# Reading a nanobody interface with an SDR family oxidoreductase

A tryptophan, set in a helix among other nonpolar side chains, is the most distinctive residue of this site on the target, an SDR family oxidoreductase from Gammaproteobacteria. The site also includes loops rich in glycine and alanine, along with several arginines and lysines.

Target sequence: MDLNLGQSRAIVTGGSRGIGRAIVEGLTSEGCRVEYCARSLPATKPSGSASSTAVQGTAVDLEDSGSTLEWLERAINRLGGLDILVLNASAMAAGNTEEAWGTNYRLEIAALTRIVDAAGPHLLKTARERGDAAIVVIGSTSAASSRKRDAYGATKAALAHVAKGLSHELAAGGVRVNMVSPGPTYFPGGIWAQLEADDPEYVRTKAGEIPLGRMATPEEIANVVVFLCSRRARFVIGANITVDGGRSDRV

Starting nanobody sequence: EVQLVESGGGLVQPGGSLRLSCAASRFLSVFDYTYWVRQAPGKGLEWVSEIESATDTIKYPDSVKGRFTISRDNAKNTLYLQMNSLRPEDTAVYYCAALNEDAGGDYSPNLYYRGQGTLVTVSS

Predicted starting complex, target first:
Amino acid sequence: MDLNLGQSRAIVTGGSRGIGRAIVEGLTSEGCRVEYCARSLPATKPSGSASSTAVQGTAVDLEDSGSTLEWLERAINRLGGLDILVLNASAMAAGNTEEAWGTNYRLEIAALTRIVDAAGPHLLKTARERGDAAIVVIGSTSAASSRKRDAYGATKAALAHVAKGLSHELAAGGVRVNMVSPGPTYFPGGIWAQLEADDPEYVRTKAGEIPLGRMATPEEIANVVVFLCSRRARFVIGANITVDGGRSDRV
Amino acid sequence: EVQLVESGGGLVQPGGSLRLSCAASRFLSVFDYTYWVRQAPGKGLEWVSEIESATDTIKYPDSVKGRFTISRDNAKNTLYLQMNSLRPEDTAVYYCAALNEDAGGDYSPNLYYRGQGTLVTVSS
């Protein structure tokens, strides 16, 4: 299947490690030009292409509205437009304090809203000129499962609600919005790799609770994201695709 | 920022009981998993009990099943481990731990927390 992404211009938030890095690599391997942001830049450039100009990273504090918008405008100018927006920045402020709620709101909801408001006109223009444009939001399986009071889970549920609303809002203009909700994902430097170094039996137990018997790779999540970004998904909007090896029992 | 502080360790005779406490600086029920892990002298870490918040499911490995009981008091932000029928092989430093699953992002904070531990010695 040819995804026909060789002329596509993409922005990825949170692209330096884990799933975000795999998304950048997957898009560039399909021929996209990719701009990504991260809190700090990685030692090695995330690229799935031999071309060293296929990807550019910028260190951005997404809680800072001015620097976020300034970066976004410059990135879109460097790309010459925007076909794809992947929103993969996450705050994991644990607890149920006002501070935890505020931090999750600022990094998950407020930053997303600012980026979509600024990038939306560019995506709509591309949809008119090229026939397709896409937003993919990276969610969490925690959004569908309410524990007790929980700022993180509630914020992820709000994110799912926002993504669904955006999908309806932007559909008439030809911009598709979908969500991908990963389950446990194993990568170097991630939480499961850190735990495995200390307590491999616990990690093995958690992996065994997944019906497929293991945790996902970042590339397996990214493959779904890259597909949703492509014209092969032109009739897919408002979806929330769970990629968790069957771990969730929700319908 | 999450801090976990264990207490209640000490010296106990075989067959005895001990109750460990873990005081948390944040509400424990917001973590996907809260659990106890131990490290015997010269050995790696071994988990010994867990609560999964989404389902209130409690799990134990066979080595402690029937002897150890994990519980949580959300009003006090405290996790407990009741250890009964203690054996010399239960001698270890016991740690309280909390974990949130996440796909991992460049803006995500640390999602795993473990306390400093409390020593339990089981000997006659």

Nothing here has been measured: all structures and all effects on binding are computed predictions. Residues are numbered sequentially along each chain, with no antibody numbering scheme. Each step mutates the baseline, the best design so far, and is judged against it.

## The middle and base of CDR3

Step 1. Evaluate Tyr107Ser with Ser108Ala: better binder, worse binder, or equivalent?

Result: A worse binder, as predicted, so the baseline stays. The binder's Tyr107 lies against target Gly14, Ala38, Arg39, Leu62 and Ala89 and hydrogen-bonds to the backbone of Ala38, Arg39 and Val60. Its neighbor Ser108 bonds to the backbone of target Ser90. Neither replacement can be placed reliably, so lost anchoring is only a plausible explanation.

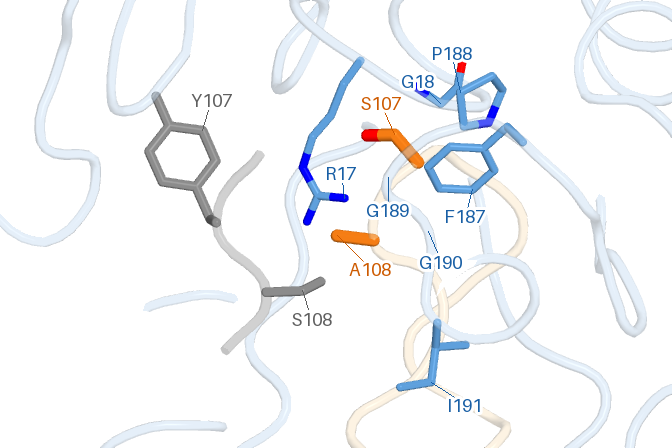
Tyr107Ser and Ser108Ala are laid onto the earlier pose near target Arg17, Phe187 and Ile191, with old side chains gray, new ones orange and target residues blue. Here and below, any dashes link polar atoms that lie close in one sampled model; the text follows the consensus of the predictions, so the two can differ.

Step 2. Does the Leu99Phe variant weaken or strengthen the association with the target?

Result: It strengthens the predicted association greatly and becomes the baseline. At the base of CDR3, leucine touches target Ile191, Trp192 and Leu195. Phenylalanine keeps these and reaches Tyr202, suggesting that its broad ring fills this hydrophobic patch better. Binder Asn110 and Tyr112 also gain hydrogen bonds to target Gln194 and Asp198, respectively.

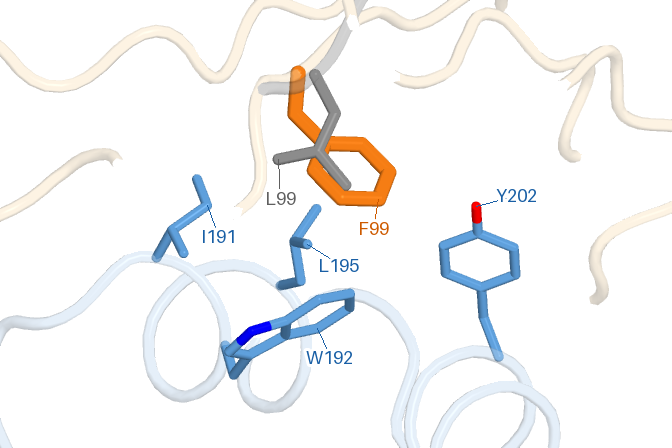
Leu99Phe is shown with target Ile191, Trp192, Leu195 and Tyr202.

Step 3. With Phe99Met and Gly104Tyr, is binding tightened or loosened?

Result: Greatly loosened, by the look of the model, and neither mutation is kept. Flexible methionine retains only Trp192 of the target patch. Further along CDR3, Gly104's backbone bond to target Arg17 gives way to a bond from Tyr104 to target Tyr152. The lost packing probably matters, though the mutations are not separated.

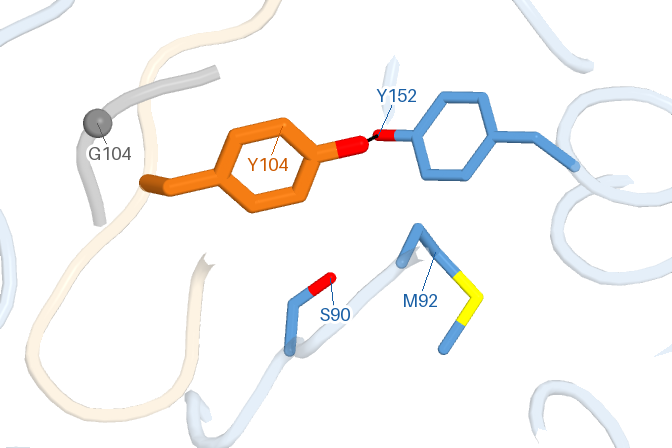
Gly104Tyr appears with target Ser90, Met92 and Tyr152, the old binder laid onto the new pose.

## CDR2 and the target's Arg247

Step 4. What's the likely effect of Glu52Trp?

Result: A loss in binding is predicted, and Glu52 stays. This glutamate only grazes target Arg247 in the baseline, whereas tryptophan rests against it. A negative charge near the arginine may be worth more than the added packing.

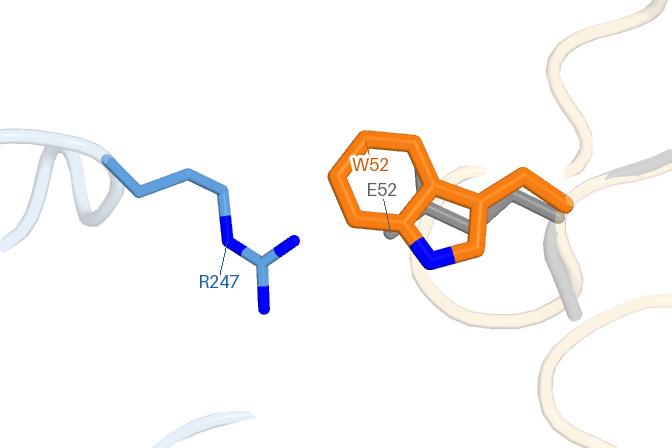
Glu52Trp is shown beside target Arg247.

## CDR1 and the aromatic residues of CDR3

Step 5. Evaluate Arg26Ile with Tyr107Lys: better binder, worse binder, or equivalent?

Result: A worse binder in the model, so the pair is dropped. In CDR1, Arg26's hydrogen bond to the backbone of target Ala94 disappears, and isoleucine finds no lasting partner. Binder Lys107 loses the tyrosine's bonds to the target backbone and brings a positive charge close to target Arg39, which probably repels it.

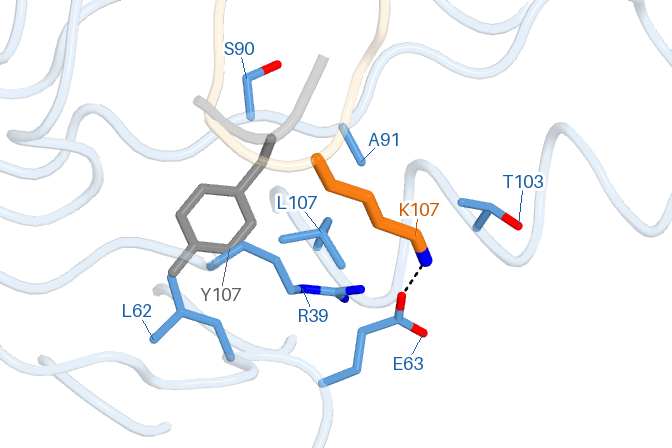
Tyr107Lys is shown with target Arg39, Leu62 and Ala91.

Step 6. Does the Phe99Tyr variant weaken or strengthen the association?

Result: It is predicted to do neither, and Phe99 stays. Tyrosine covers the same hydrophobic patch and adds a hydrogen bond to target Tyr202, while binder Gly105 loses its backbone bond to target Arg17. The aromatic ring seems to be what counts, with no net benefit from the hydroxyl.

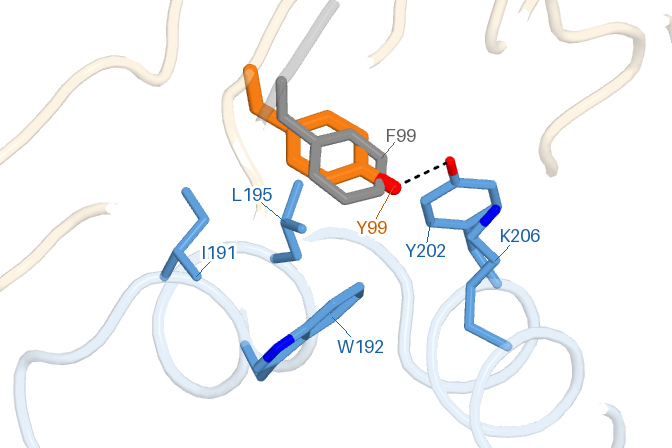
Phe99Tyr is shown among target Ile191, Trp192, Leu195 and Tyr202.

## CDR2 and CDR3 against the target's loops

Step 7. With Asp56Tyr and Asn100Gly, is binding tightened or loosened?

Result: Much loosened, according to the prediction, so the baseline stands. In CDR2, Asp56 forms a salt bridge with target Arg147, which neutral tyrosine merely brushes. In CDR3, glycine gives up Asn100's contact with target Met92 and may make the loop floppier. Either change could account for the loss.

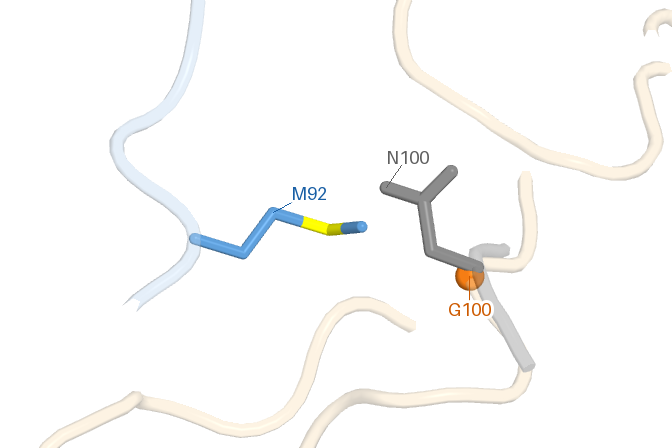
Asn100Gly is shown beside target Met92.

Step 8. What's the likely effect of Asp106Tyr with Ser108Tyr?

Result: A loss in binding is expected, and both are discarded. Binder Asp106 hydrogen-bonds to the backbone of target Gly15, Ser16 and Arg17 and pairs with the arginine's charge, a natural setting for a carboxylate. Tyr106 instead takes over the site of binder Tyr107, which moves toward target Asp61. Binder Tyr108 touches target Met92 but lacks the serine's bonds to Ser90. Refilling the tyrosine site apparently does not repay these losses.

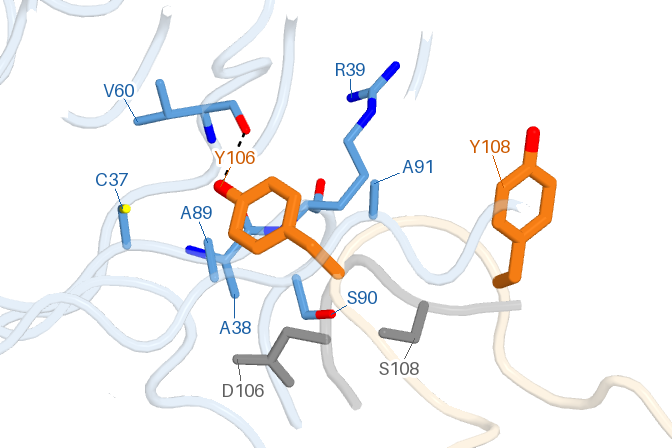
Asp106Tyr and Ser108Tyr are shown with target Ala38, Arg39, Val60 and Ser90.

Step 9. Evaluate Ala54Gly with Leu111Met: better binder, worse binder, or equivalent?

Result: A better binder by prediction, and both mutations enter the baseline. Position 54 in CDR2 has only marginal contact before and after. In CDR3, leucine lies against target Met92, while methionine reaches Ala94. Binder Ser108 and Asn110 gain hydrogen bonds to target Arg17 and Gly189, respectively, although binder Asp102 loses its bond to target Tyr152. The loop may settle better overall, but neither mutation can be credited alone.

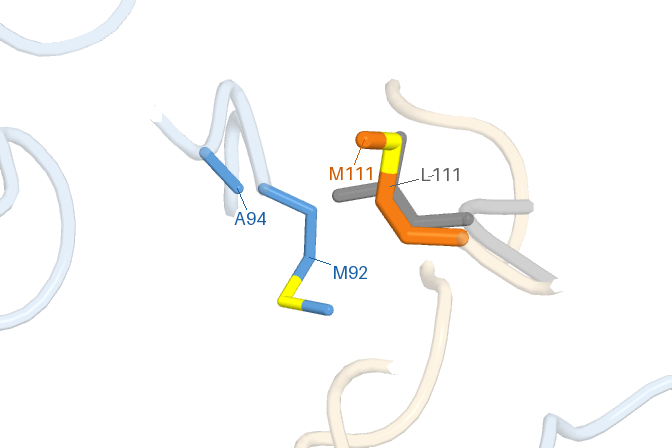
Leu111Met is shown with target Met92 and Ala94.

## CDR1 and the flanks of CDR3

Step 10. Does the variant with Val30Ser and Ala103Gly weaken or strengthen the association?

Result: It strengthens the modelled association and becomes the baseline. Ser30 in CDR1, like valine, touches target Gly95 and bonds through its backbone to Lys148. Gly103 in CDR3 largely gives up alanine's packing against target Phe187. Binder Asn100 and Gly104 regain contacts while Tyr107 and Ser108 lose backbone bonds, so the contacts offer no clear explanation.

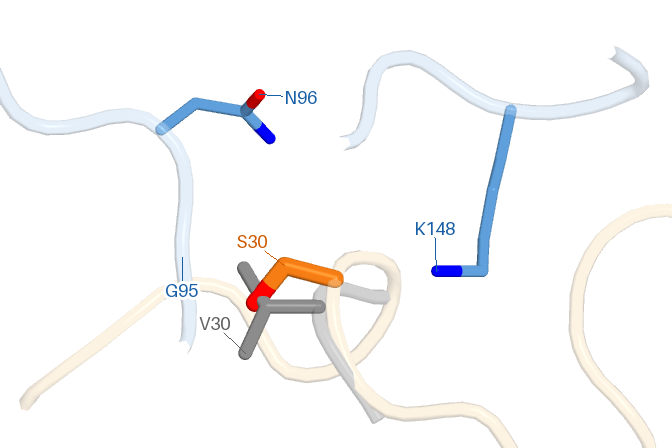
Val30Ser is shown with target Gly95, Asn96 and Lys148.

Step 11. With Tyr35Ile and Asn110Glu, is binding tightened or loosened?

Result: Sharply loosened, going by the model, and neither is retained. Binder Ile35 still touches target Tyr202, as tyrosine does. Binder Asn110 hydrogen-bonds to target Gln194 and the backbone of Gly189, Gly190 and Ile191, and glutamate trades this network for a salt bridge with Arg17. Unlike an amide, a carboxylate cannot donate hydrogen bonds, which may explain the loss, though Ile35 could contribute.

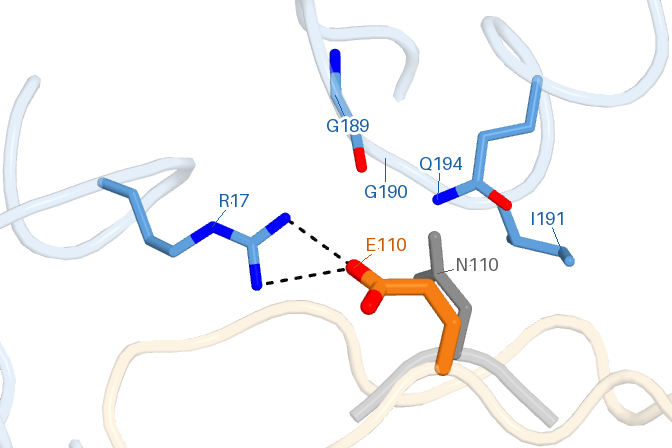
Asn110Glu is shown with target Arg17, Gly189, Gly190, Ile191 and Gln194.

## CDR2 and the end of CDR3

Step 12. What's the likely effect of Gly54Asp with Tyr112Leu?

Result: Likely no real change in predicted binding, so the baseline is unaltered. Binder Asp54 adds a hydrogen bond to target Ser145 where glycine has little contact. Binder Leu112 keeps tyrosine's packing against target Gln194 and Leu195 but loses Ile191 and the bond to Asp198. Both positions may be tolerant, or a gain may offset a loss.

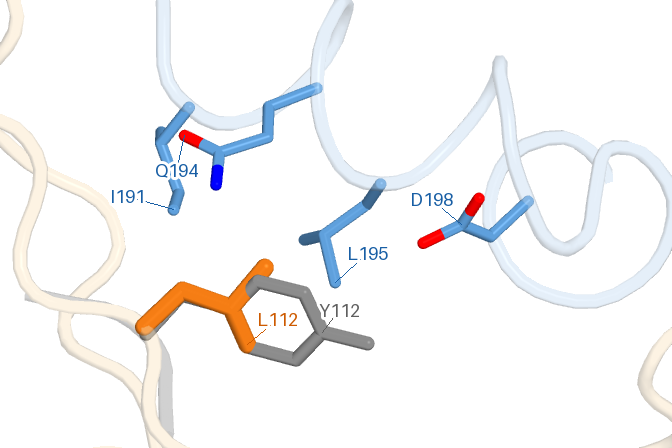
Tyr112Leu is shown with target Ile191, Gln194, Leu195 and Asp198.

## The middle of CDR3

Step 13. Evaluate Tyr107Asn with Ser108Gly: better binder, worse binder, or equivalent?

Result: A far worse binder, as computed, and the pair is set aside. The nanobody shifts on the target. Its Asn107 lies by target Arg147 and Lys206, away from the tyrosine site, and its Gly108 lacks the bond to target Ser90. Binder Tyr33 also loses target Lys206 and Arg247, suggesting that this stretch of CDR3 helps position the whole nanobody.

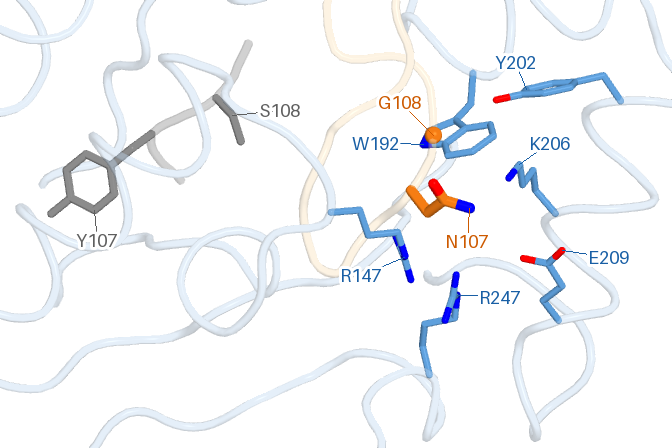
Tyr107Asn and Ser108Gly appear with target Arg147, Trp192, Tyr202 and Lys206, the old binder laid onto the new pose.

Step 14. Does the Tyr107Ile variant weaken or strengthen the association?

Result: It greatly weakens the predicted association, and Tyr107 stays. The pose moves again, with isoleucine touching target Ile191 instead of the site around Ala38 and Arg39. Binder Phe99 and Asn100 lose contact with target Ile191 and Met92, respectively. This single mutation isolates position 107: hydrophobicity alone appears insufficient without tyrosine's flat ring and hydrogen-bonding hydroxyl.

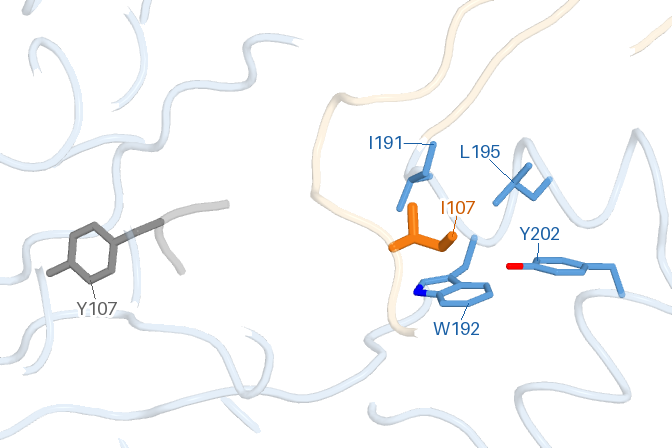
Tyr107Ile appears with target Ile191, Trp192, Leu195 and Tyr202, the old binder laid onto the new pose.

## The whole interface

The best design in the series is the baseline from step 10, carrying Val30Ser, Ala54Gly, Leu99Phe, Ala103Gly and Leu111Met. It is predicted to bind far better than the starting nanobody, and its interface is modelled with confidence.

Final sequence: EVQLVESGGGLVQPGGSLRLSCAASRFLSSFDYTYWVRQAPGKGLEWVSEIESGTDTIKYPDSVKGRFTISRDNAKNTLYLQMNSLRPEDTAVYYCAAFNEDGGGDYSPNMYYRGQGTLVTVSS

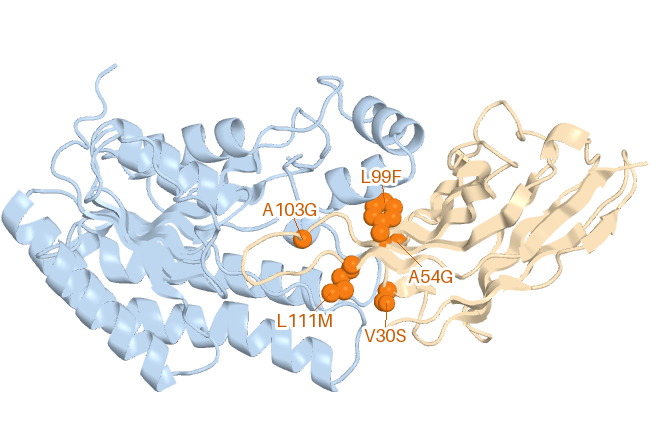
The final complex shows the target in pale blue and the binder in pale orange, with side chains that differ from the start as orange spheres.

The predictions favor a binder whose CDR3 carries the interface through aromatic anchors. Position 107 wants tyrosine, packed into the site around target Ala38 and Arg39 and bonded to its backbone. Position 99 wants phenylalanine or tyrosine against the helical patch around target Trp192.

With less certainty, because the evidence comes from paired mutations, they favor binder Asp106, Ser108 and Asn110, compact polar residues that bond to the target's backbone. They also favor keeping Asp56 and Asn100, and pairing Gly54 with Met111 and Ser30 with Gly103.

The changes to avoid in the binder are a nonaromatic residue at 99 or 107, tyrosines at 106 and 108 together, glutamate at 110 alongside isoleucine at 35, and tryptophan in place of the acidic Glu52 near target Arg247.